Biochemist: The nanobody covers a mixed patch on its target: helices that show leucines beside polar and acidic residues, and loops that are partly greasy. The target is a putative transcriptional regulator from Gammaproteobacteria, perhaps one domain of it.
Target sequence: MPTTNEKYLTYEQVADLLCMSTGGLRNRMSRGELMPPSVKVGRRRLFPQSELHKWLAEQGGLLTQGSN
Starting nanobody: QVQLVETGGGLVQAGGSLRLSCAASGRTSSIGHMAWFRQAPGTEREFVALISRGGTALYADSVKGRFVISRDNDKNMAYLQMNSLKSEDTAIYYCGATGRGRKLPGLGPSSVDYWGQGTQVTVSS

Predicted structure:
């Protein structure tokens, strides 16, 4: 699953980056709202850093516009 | 009001290392993310790395694996350890910070609420 250079982030780490609680982030996921790409590894959901970086670069303006 | 001051810039040979420091003062409890950007002559200020208050870091592809961002929340410091430096890393490096925790972290300079004065890093061959 992990590549040599790929780092994976947990829900808690992603929530930390997005400035929301882990519960808030889980609620976004359950509601099908816009989320960074993720994969399931067993019972855990992990977020590849390379995909998160691309998502933030692409979505920062869109999410800012939509939020405000 | 937050003030940021960068130190640690200088001249270094290609392949070398340098560590930048950023000291925050003022209303530091309101700081969310801390970040490093850089600007070479004739270019726009570009994202280098950011770190959340909880210690989660992201890096630009051009520096991933070579640079390490860290922070010390008790001392209100952020650090950028730069290893395996290349001539294309030559730039003015700016410390940035975002306020409060409600915005998505931006990867562009417009998302930064507070800037330092910058510190020059020059990588010679």
């Amino acid at each position: 699953m992990p590549t040599t250079n790929e780092k994976y982030l947990t829900y808690e780490q992603v929530a930390d980056l997005l400035c929301m609680s882990t519960g808030g982030l889980r609620n976004r996921m359950s509601r099908g709202e816009l989320m960074p790409p993720s994969v399931k590894v067993g019972r855990r959901r992990l977020f590849p850093q390379s995909e998160l970086h691309k998502w933030l670069a692409e979505q920062g303006g869109l999410l800012t516009q939509g939020s405000n | 009001q937050v003030q940021l001051v960068e130190t640690g810039g200088g001249l270094v040979q290609a392949g070398g290392s340098l560590r930048l420091s950023c000291a925050a003062s003022g209303r530091t409890s309101s700081i969310g993310h801390m970040a490093w950007f850089r600007q070479a002559p004739g270019t726009e200020r570009e994202f280098v790395a950011l770190i959340s208050r909880g210690g989660t870091a992201l890096y630009a592809d051009s520096v991933k694996g070579r640079f390490v961002i860290s922070r010390d929340n008790d001392k209100n410091m952020a650090y950028l350890q730069m290893n395996s430096l290349k001539s294309e890393d030559t730039a003015i490096y700016y410390c940035g910070a975002t306020g409060r925790g409600r915005k998505l972290p931006g990867l562009g300079p417009s998302s930064v609420d507070y800037w330092g004065q910058g510190t020059q890093v020059t990588v010679s061959s």
Where do the two meet?

Structural biologist: I number both chains sequentially. On the target, Gln13, Asp16, Leu17 and Leu18 lie on one helical stretch, and Gln49, His53 and Leu56 on another. Cys19, Met20 and Gly60 to Leu63 are in loops. The binder reaches them with CDR1 residue His33, CDR2 residues 52 to 59 and CDR3 residues 104 to 107. Both the structures and the verdicts I quote come from computation, not from experiments, so whether any of these designs really binds is unknown.

Biochemist: The first mutant combines serine 52 to threonine, glycine 54 to arginine and proline 105 to lysine. What do the old residues do?

Structural biologist: Ser52 hydrogen-bonds to target Asp16, Gly54 only grazes Asp16, and Pro105 packs against Leu17, Leu18 and Leu56. The trio is predicted to be advantageous, so it becomes the working design. Thr52 keeps the hydrogen bond and adds contact with Leu17, Arg54 lies against Asp16, and Lys105 pairs backbone to backbone with Gly61 and packs on Thr64. Opposite charges at Arg54 and Asp16 probably help, though the three mutations can't be separated.

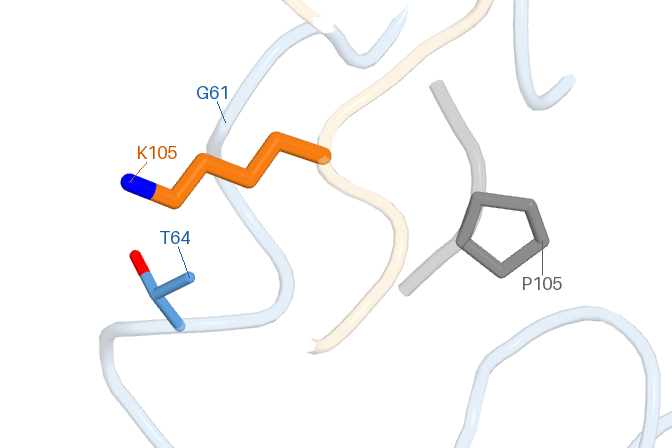
Proline 105 to lysine near target residues Gly61 and Thr64, with the old binder (gray side chain) laid onto the new pose (orange side chain) and the target's residues in blue. Throughout, dashed lines are the polar contacts of just the one model drawn; the text follows the consensus of the predictions, so the two can differ.

Biochemist: Next, lysine 103 to arginine with leucine 107 to arginine, both in CDR3?

Structural biologist: Lys103 has only light contact with Leu18 and Cys19, while Leu107 packs on His53 and Leu56. This mutant is predicted to be damaging, and the working design stands. Arg103 packs on Met20 but sits close to the target's Arg28, a like charge. Arg107 hydrogen-bonds to His53 yet no longer packs on Leu56. A charged side chain probably suits that greasy contact less well than leucine.

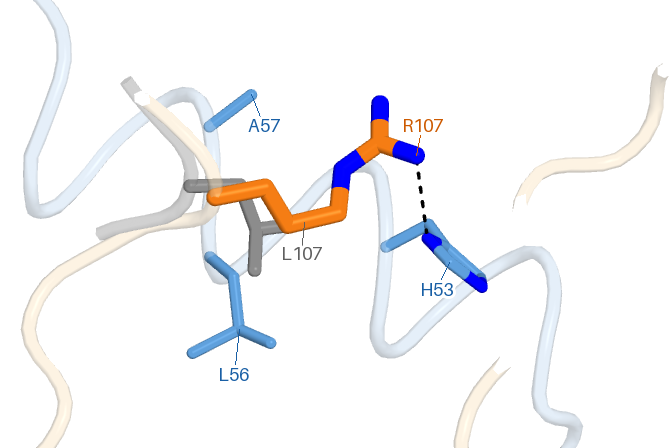
Leucine 107 to arginine, beside target residues His53, Leu56 and Ala57.

Biochemist: What about histidine 33 to proline, arginine 54 to aspartate and leucine 107 to phenylalanine?

Structural biologist: His33 hydrogen-bonds to the backbone of Leu17 and packs on Leu17 and Cys19. Arg54 lies against Asp16, and Leu107 covers His53 and Leu56. Together the changes bring a large predicted loss, so they are dropped. The model finds no dependable arrangement, which leaves no new contacts to read. One likely contributor is Asp54, which would place a negative charge near Asp16.

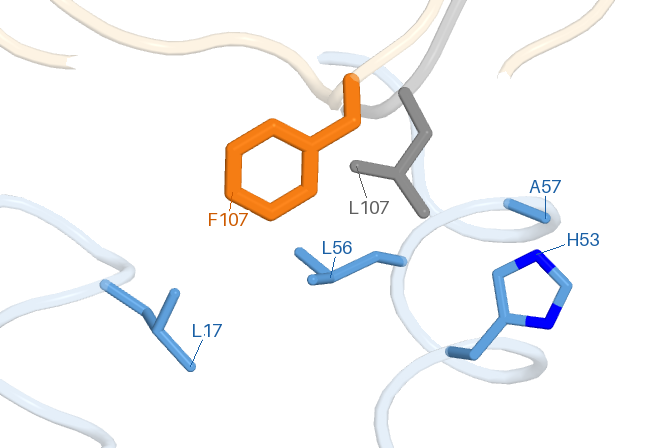
Leucine 107 to phenylalanine, with the mutant laid onto the earlier design's pose near target residues Leu17, His53, Leu56 and Ala57.

Biochemist: Then histidine 33 to valine, leucine 104 to valine and leucine 107 to serine. Leu104 is new to our discussion.

Structural biologist: It pairs backbone to backbone with Leu18 and packs on Leu18 and Leu56; His33 and Leu107 have the roles just described. The model predicts a loss, and the working design is unchanged. Val33 makes no lasting contact, Val104 shifts its backbone pairing to Leu17, and Ser107 hydrogen-bonds to His53 without packing. Arg54 gains a salt bridge to Glu12, but that evidently doesn't compensate. The smaller side chains probably cover less of the greasy surface.

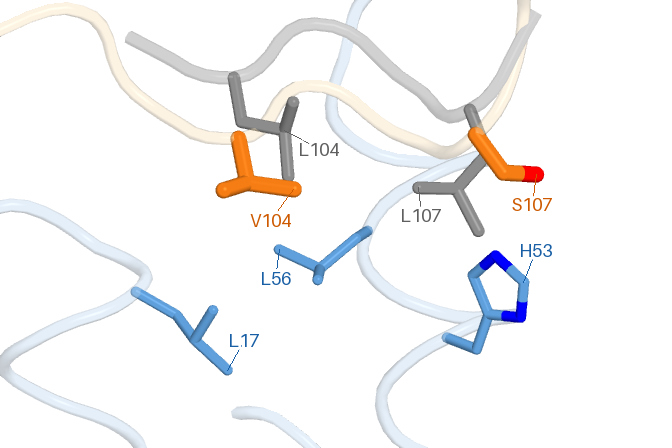
Leucine 104 to valine and leucine 107 to serine near target residues Leu17, His53 and Leu56, with the old binder laid onto the new pose.

Biochemist: In CDR2, consider threonine 52 to valine, arginine 54 to lysine and alanine 57 to asparagine.

Structural biologist: Thr52 hydrogen-bonds to Asp16 and also packs on Leu17, Arg54 lies against Asp16, and Ala57 just brushes Gln49. The combination is predicted to be severely damaging and is not kept. Its placement on the target is too uncertain to describe contacts. Valine is close to threonine in size but has no hydroxyl, so a lost hydrogen bond to Asp16 is a plausible part of the problem.

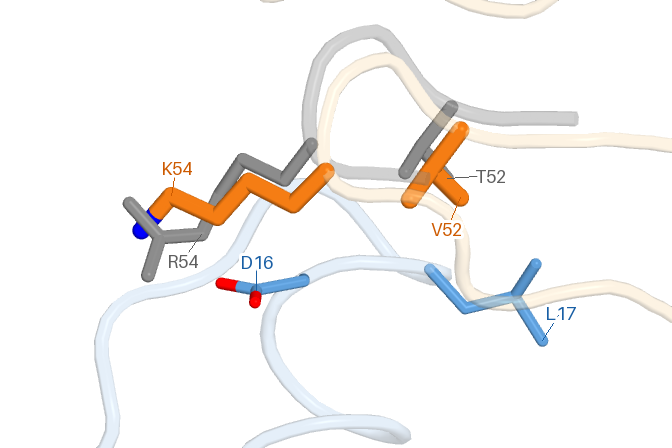
Threonine 52 to valine and arginine 54 to lysine, facing target residues Asp16 and Leu17.

Biochemist: Could a larger residue serve there? This mutant has threonine 52 to tyrosine and lysine 105 to leucine.

Structural biologist: The residues replaced are Thr52, with its Asp16 and Leu17 contacts, and Lys105, which pairs with the backbone of Gly61 and packs on Thr64. Again the predicted loss is large, and the working design stays. No trustworthy interface emerges from the model. Tyrosine's bulk may be hard to fit beside Asp16 and Leu17, but Leu105 could share the blame.

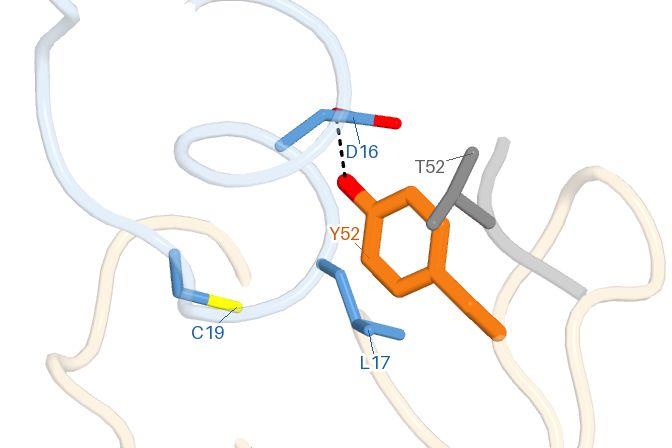
Threonine 52 to tyrosine, near target residues Asp16, Leu17 and Cys19.

Biochemist: Now three more CDR2 mutations: arginine 54 to tyrosine, threonine 56 to asparagine and leucine 58 to isoleucine.

Structural biologist: Arg54 packs on Asp16. Thr56 hydrogen-bonds to Asp16 and packs on Gln13 and Leu17, while Leu58 packs on Gln49, Leu52 and His53. Replacing all three is predicted to be highly damaging, so none is carried forward. The binding position is unresolved, and the contacts can't say which change matters most. Losing arginine's positive charge near Asp16 is one reasonable suspect.

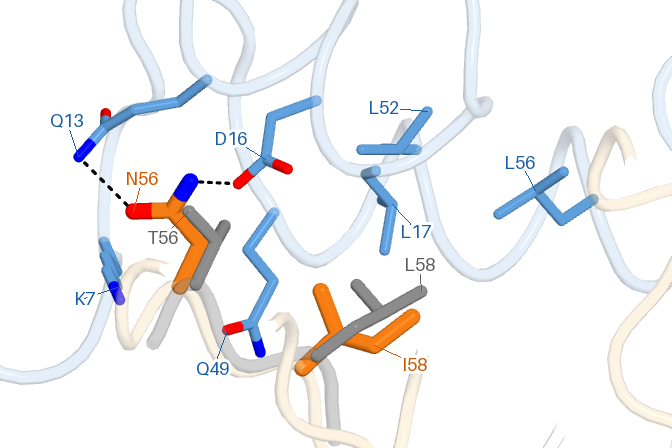
Leucine 58 to isoleucine and threonine 56 to asparagine, among target residues Lys7, Gln13, Asp16, Leu17, Gln49, Leu52 and Leu56.

Biochemist: Back in CDR3, leucine 104 to isoleucine comes with leucine 107 to tyrosine.

Structural biologist: Leu104 packs on Leu18 and Leu56 and pairs with the backbone of Leu18; Leu107 packs on His53 and Leu56. The pair is predicted to be damaging, and we keep the working design. Ile104 retains only glancing contacts, Tyr107 holds Leu56 but not His53, and His33 no longer packs on Cys19. Isoleucine is as greasy as leucine, so side-chain shape may matter at 104.

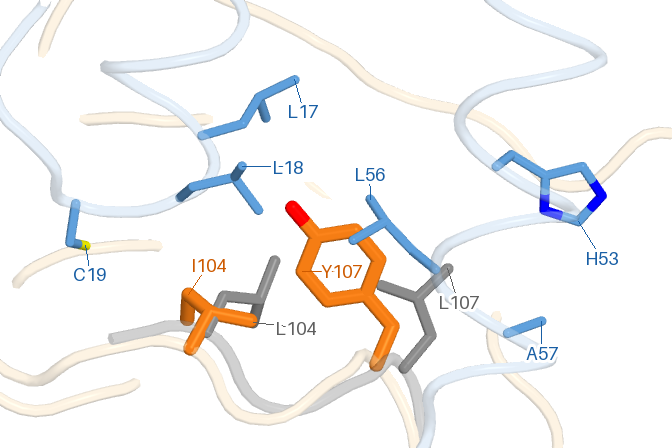
Leucine 104 to isoleucine and leucine 107 to tyrosine, near target residues Leu17, Leu18, Cys19, His53, Leu56 and Ala57.

Biochemist: How about histidine 33 to proline, lysine 105 to proline and serine 111 to glycine?

Structural biologist: His33 holds Leu17 and Cys19, Lys105 holds Gly61 and Thr64, and Ser111 has no lasting target contact. A predicted loss follows, so the mutant is set aside. Neither proline makes a stable contact, Leu104 loses its backbone pairing with Leu18, and Lys64 loses its salt bridge to Glu6. Proline's side chain can't replace histidine's hydrogen bond to Leu17, which probably contributes.

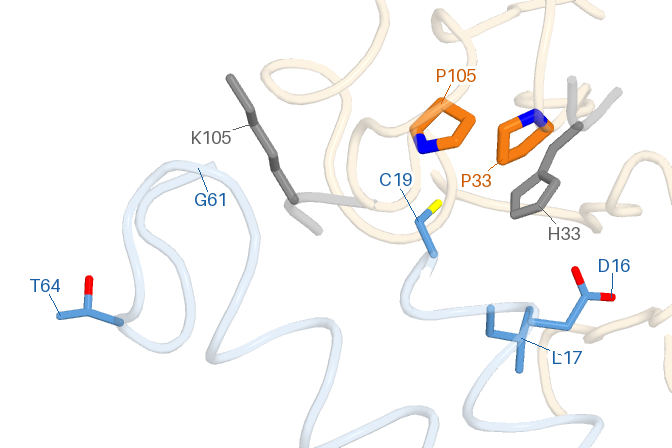
Histidine 33 to proline and lysine 105 to proline, near target residues Asp16, Leu17, Cys19, Gly61 and Thr64.

Biochemist: And leucine 50 to tyrosine with glycine 106 to glutamine?

Structural biologist: Both old residues make only light contact, Leu50 with Leu17 and Gly106 with Leu56, Gly60 and Gly61. The model rates the change as damaging, and the working design remains. Gln106 now packs on Gly60 and Leu58 reaches Leu17, but Tyr50 finds no steady partner and Leu104 no longer packs on Leu56. That lost greasy contact may outweigh the additions.

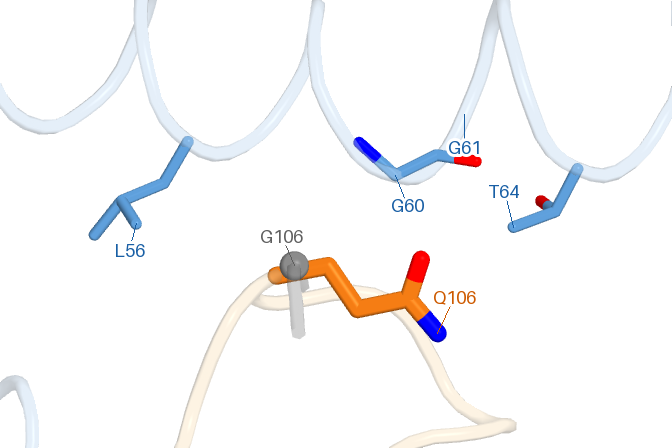
Glycine 106 to glutamine, near target residues Leu56, Gly60, Gly61 and Thr64.

Biochemist: Does a longer, greasy side chain work in CDR1? Here histidine 33 to methionine joins arginine 54 to glutamate.

Structural biologist: His33 gives up its hydrogen bond to the Leu17 backbone and its packing on Leu17 and Cys19; Arg54 gives up its place against Asp16. The predicted loss is large, and neither mutation is retained. No reliable contacts can be assigned. Glu54 would set like charges near each other at Asp16, a likely penalty, so Met33 can't be judged separately.

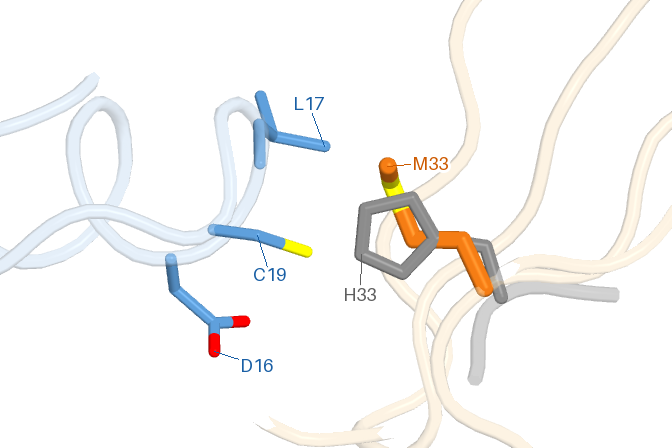
Histidine 33 to methionine, near target residues Asp16, Leu17 and Cys19.

Biochemist: The next mutant has histidine 33 to proline, lysine 105 to proline and leucine 107 to phenylalanine.

Structural biologist: The old contacts are His33 with Leu17 and Cys19, Lys105 with Gly61 and Thr64, and Leu107 with His53 and Leu56. This too is predicted to be damaging, leaving the working design in place. The binder shifts on the target. Phe107 still packs on His53 and Leu56, but both prolines lack steady contacts and Leu104 loses its pairing with Leu18. The loss therefore probably lies mostly outside the Phe107 contact.

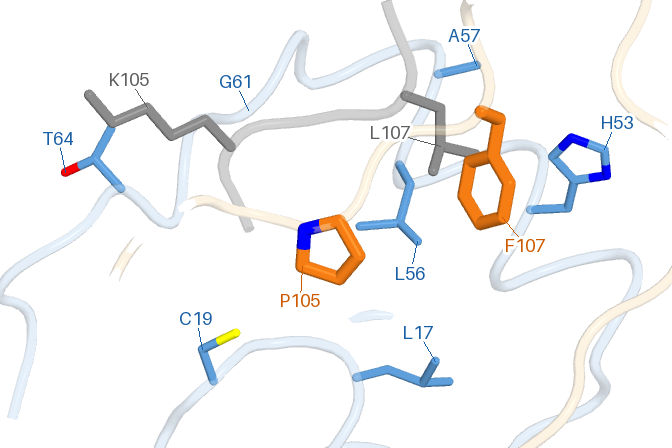
Leucine 107 to phenylalanine and lysine 105 to proline, among target residues Leu17, Cys19, His53, Leu56, Ala57, Gly61 and Thr64.

Biochemist: What of histidine 33 to alanine, arginine 102 to asparagine and leucine 107 to tyrosine?

Structural biologist: Arg102 merely touches Cys19, whereas His33 and Leu107 make the fuller contacts already described. The set is predicted to be strongly damaging and goes no further. The model can't place this binder convincingly. Alanine has no side-chain group to hydrogen-bond with Leu17, which may explain part of the loss.

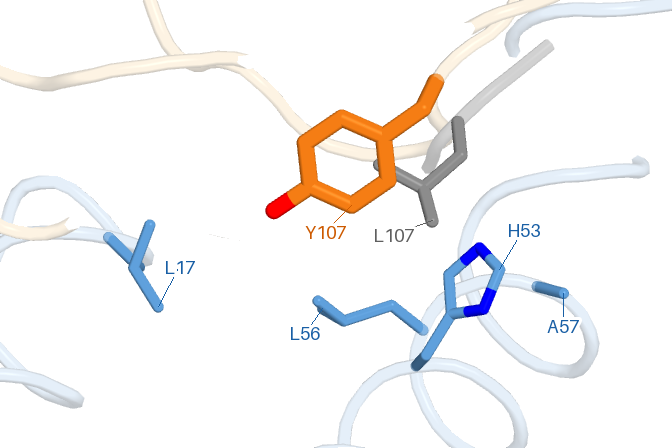
Leucine 107 to tyrosine, near target residues Leu17, His53, Leu56 and Ala57.

Biochemist: At the far end of CDR2, alanine 57 goes to isoleucine and tyrosine 59 to glutamine.

Structural biologist: Ala57 brushes Gln49, and Tyr59 hydrogen-bonds to Gln49 through its own backbone. The pair is predicted to be advantageous and joins the working design. Yet Ile57 still only brushes Gln49, and Gln59 touches Gln49 and His53 lightly, without the earlier hydrogen bond. Leu104 trades packing on Leu56 for Leu17. These contacts don't explain the gain.

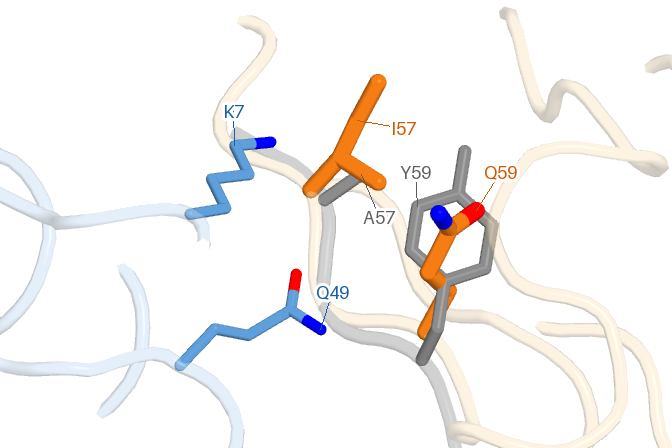
Tyrosine 59 to glutamine and alanine 57 to isoleucine, near target residues Lys7 and Gln49.

Biochemist: From there, arginine 54 to lysine, threonine 56 to tyrosine and isoleucine 57 back to alanine?

Structural biologist: Arg54 packs on Asp16, Thr56 hydrogen-bonds to Asp16 and packs on Gln13 and Leu17, and Ile57 brushes Gln49. A large predicted loss results, so the working design keeps all three. Lys54 still packs on Asp16, and Ala57 lightly touches Lys7 and Gln49. Tyr56 packs on Gln13 and Asp16 but loses Leu17 and the hydrogen bond. The larger tyrosine may fit less well there, though Ala57 also undoes an earlier change.

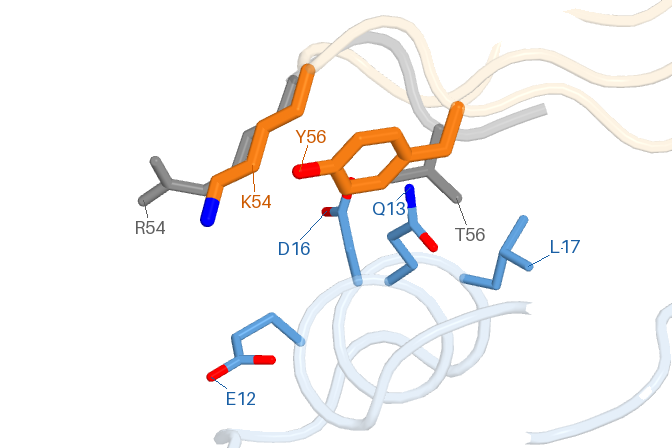
Threonine 56 to tyrosine and arginine 54 to lysine, near target residues Glu12, Gln13, Asp16 and Leu17.

Biochemist: One more combination: glycine 99 to arginine, lysine 103 to leucine and glycine 106 to methionine.

Structural biologist: Gly99 has no steady target contact, Lys103 lightly touches Leu18 and Cys19, and Gly106 lightly touches Leu56 and Gly60. Together the mutations are predicted to be strongly advantageous, and they enter the working design. Leu103 packs on Met20 and Leu62, Met106 on Leu63, and Lys105 now pairs with the backbone of Leu62. Leu107 stops packing on His53. Greasy side chains meeting a greasy loop probably help; Arg99 still makes no steady contact.

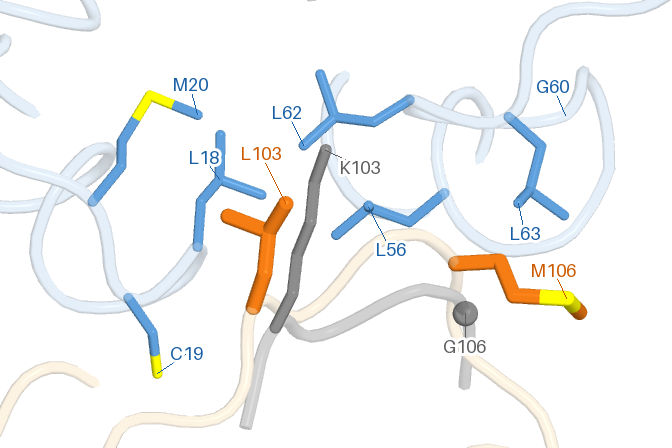
Lysine 103 to leucine and glycine 106 to methionine, near target residues Leu18, Cys19, Met20, Leu56, Gly60, Leu62 and Leu63.

Biochemist: So which design ends up best overall?

Structural biologist: This last one, with a large predicted gain over the starting nanobody and a confidently modelled interface.
Final design: QVQLVETGGGLVQAGGSLRLSCAASGRTSSIGHMAWFRQAPGTEREFVALITRRGTILQADSVKGRFVISRDNDKNMAYLQMNSLKSEDTAIYYCGATRRGRLLKMLGPSSVDYWGQGTQVTVSS

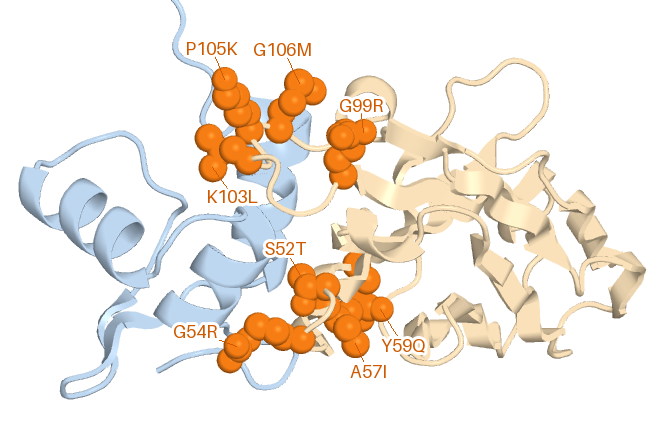
The whole final complex, with the target in pale blue, the binder in pale orange and the side chains that differ from the start as orange spheres.

Biochemist: What does this target want from a binder?

Structural biologist: Mutations always come in groups, so these are leanings, not proofs. Around Asp16 and Leu17, the predictions favor Thr52 and Thr56, small side chains that can hydrogen-bond, with positively charged Arg54 alongside. They favor His33 for its hydrogen bond to the Leu17 backbone; proline, valine, methionine and alanine there appear only in losing mutants.

Biochemist: And the greasy parts?

Structural biologist: Leucine is favored at 58, 104 and 107, against Leu17, Leu18, Leu52, His53 and Leu56. Leu103 and Met106 suit Met20, Leu62 and Leu63. Lys105 contributes through backbone pairing and packing near Leu62. Ile57 and Gln59 are favored as a pair, for reasons the contacts don't show.

Biochemist: What should a designer avoid?

Structural biologist: The predictions advise against negative charge at 54, and against trading away the threonines' hydrogen bonds to Asp16. They also disfavor swapping the leucines at 58 and 104 for branched relatives, or Leu107 for arginine, serine or a large aromatic, though no such swap is tested alone.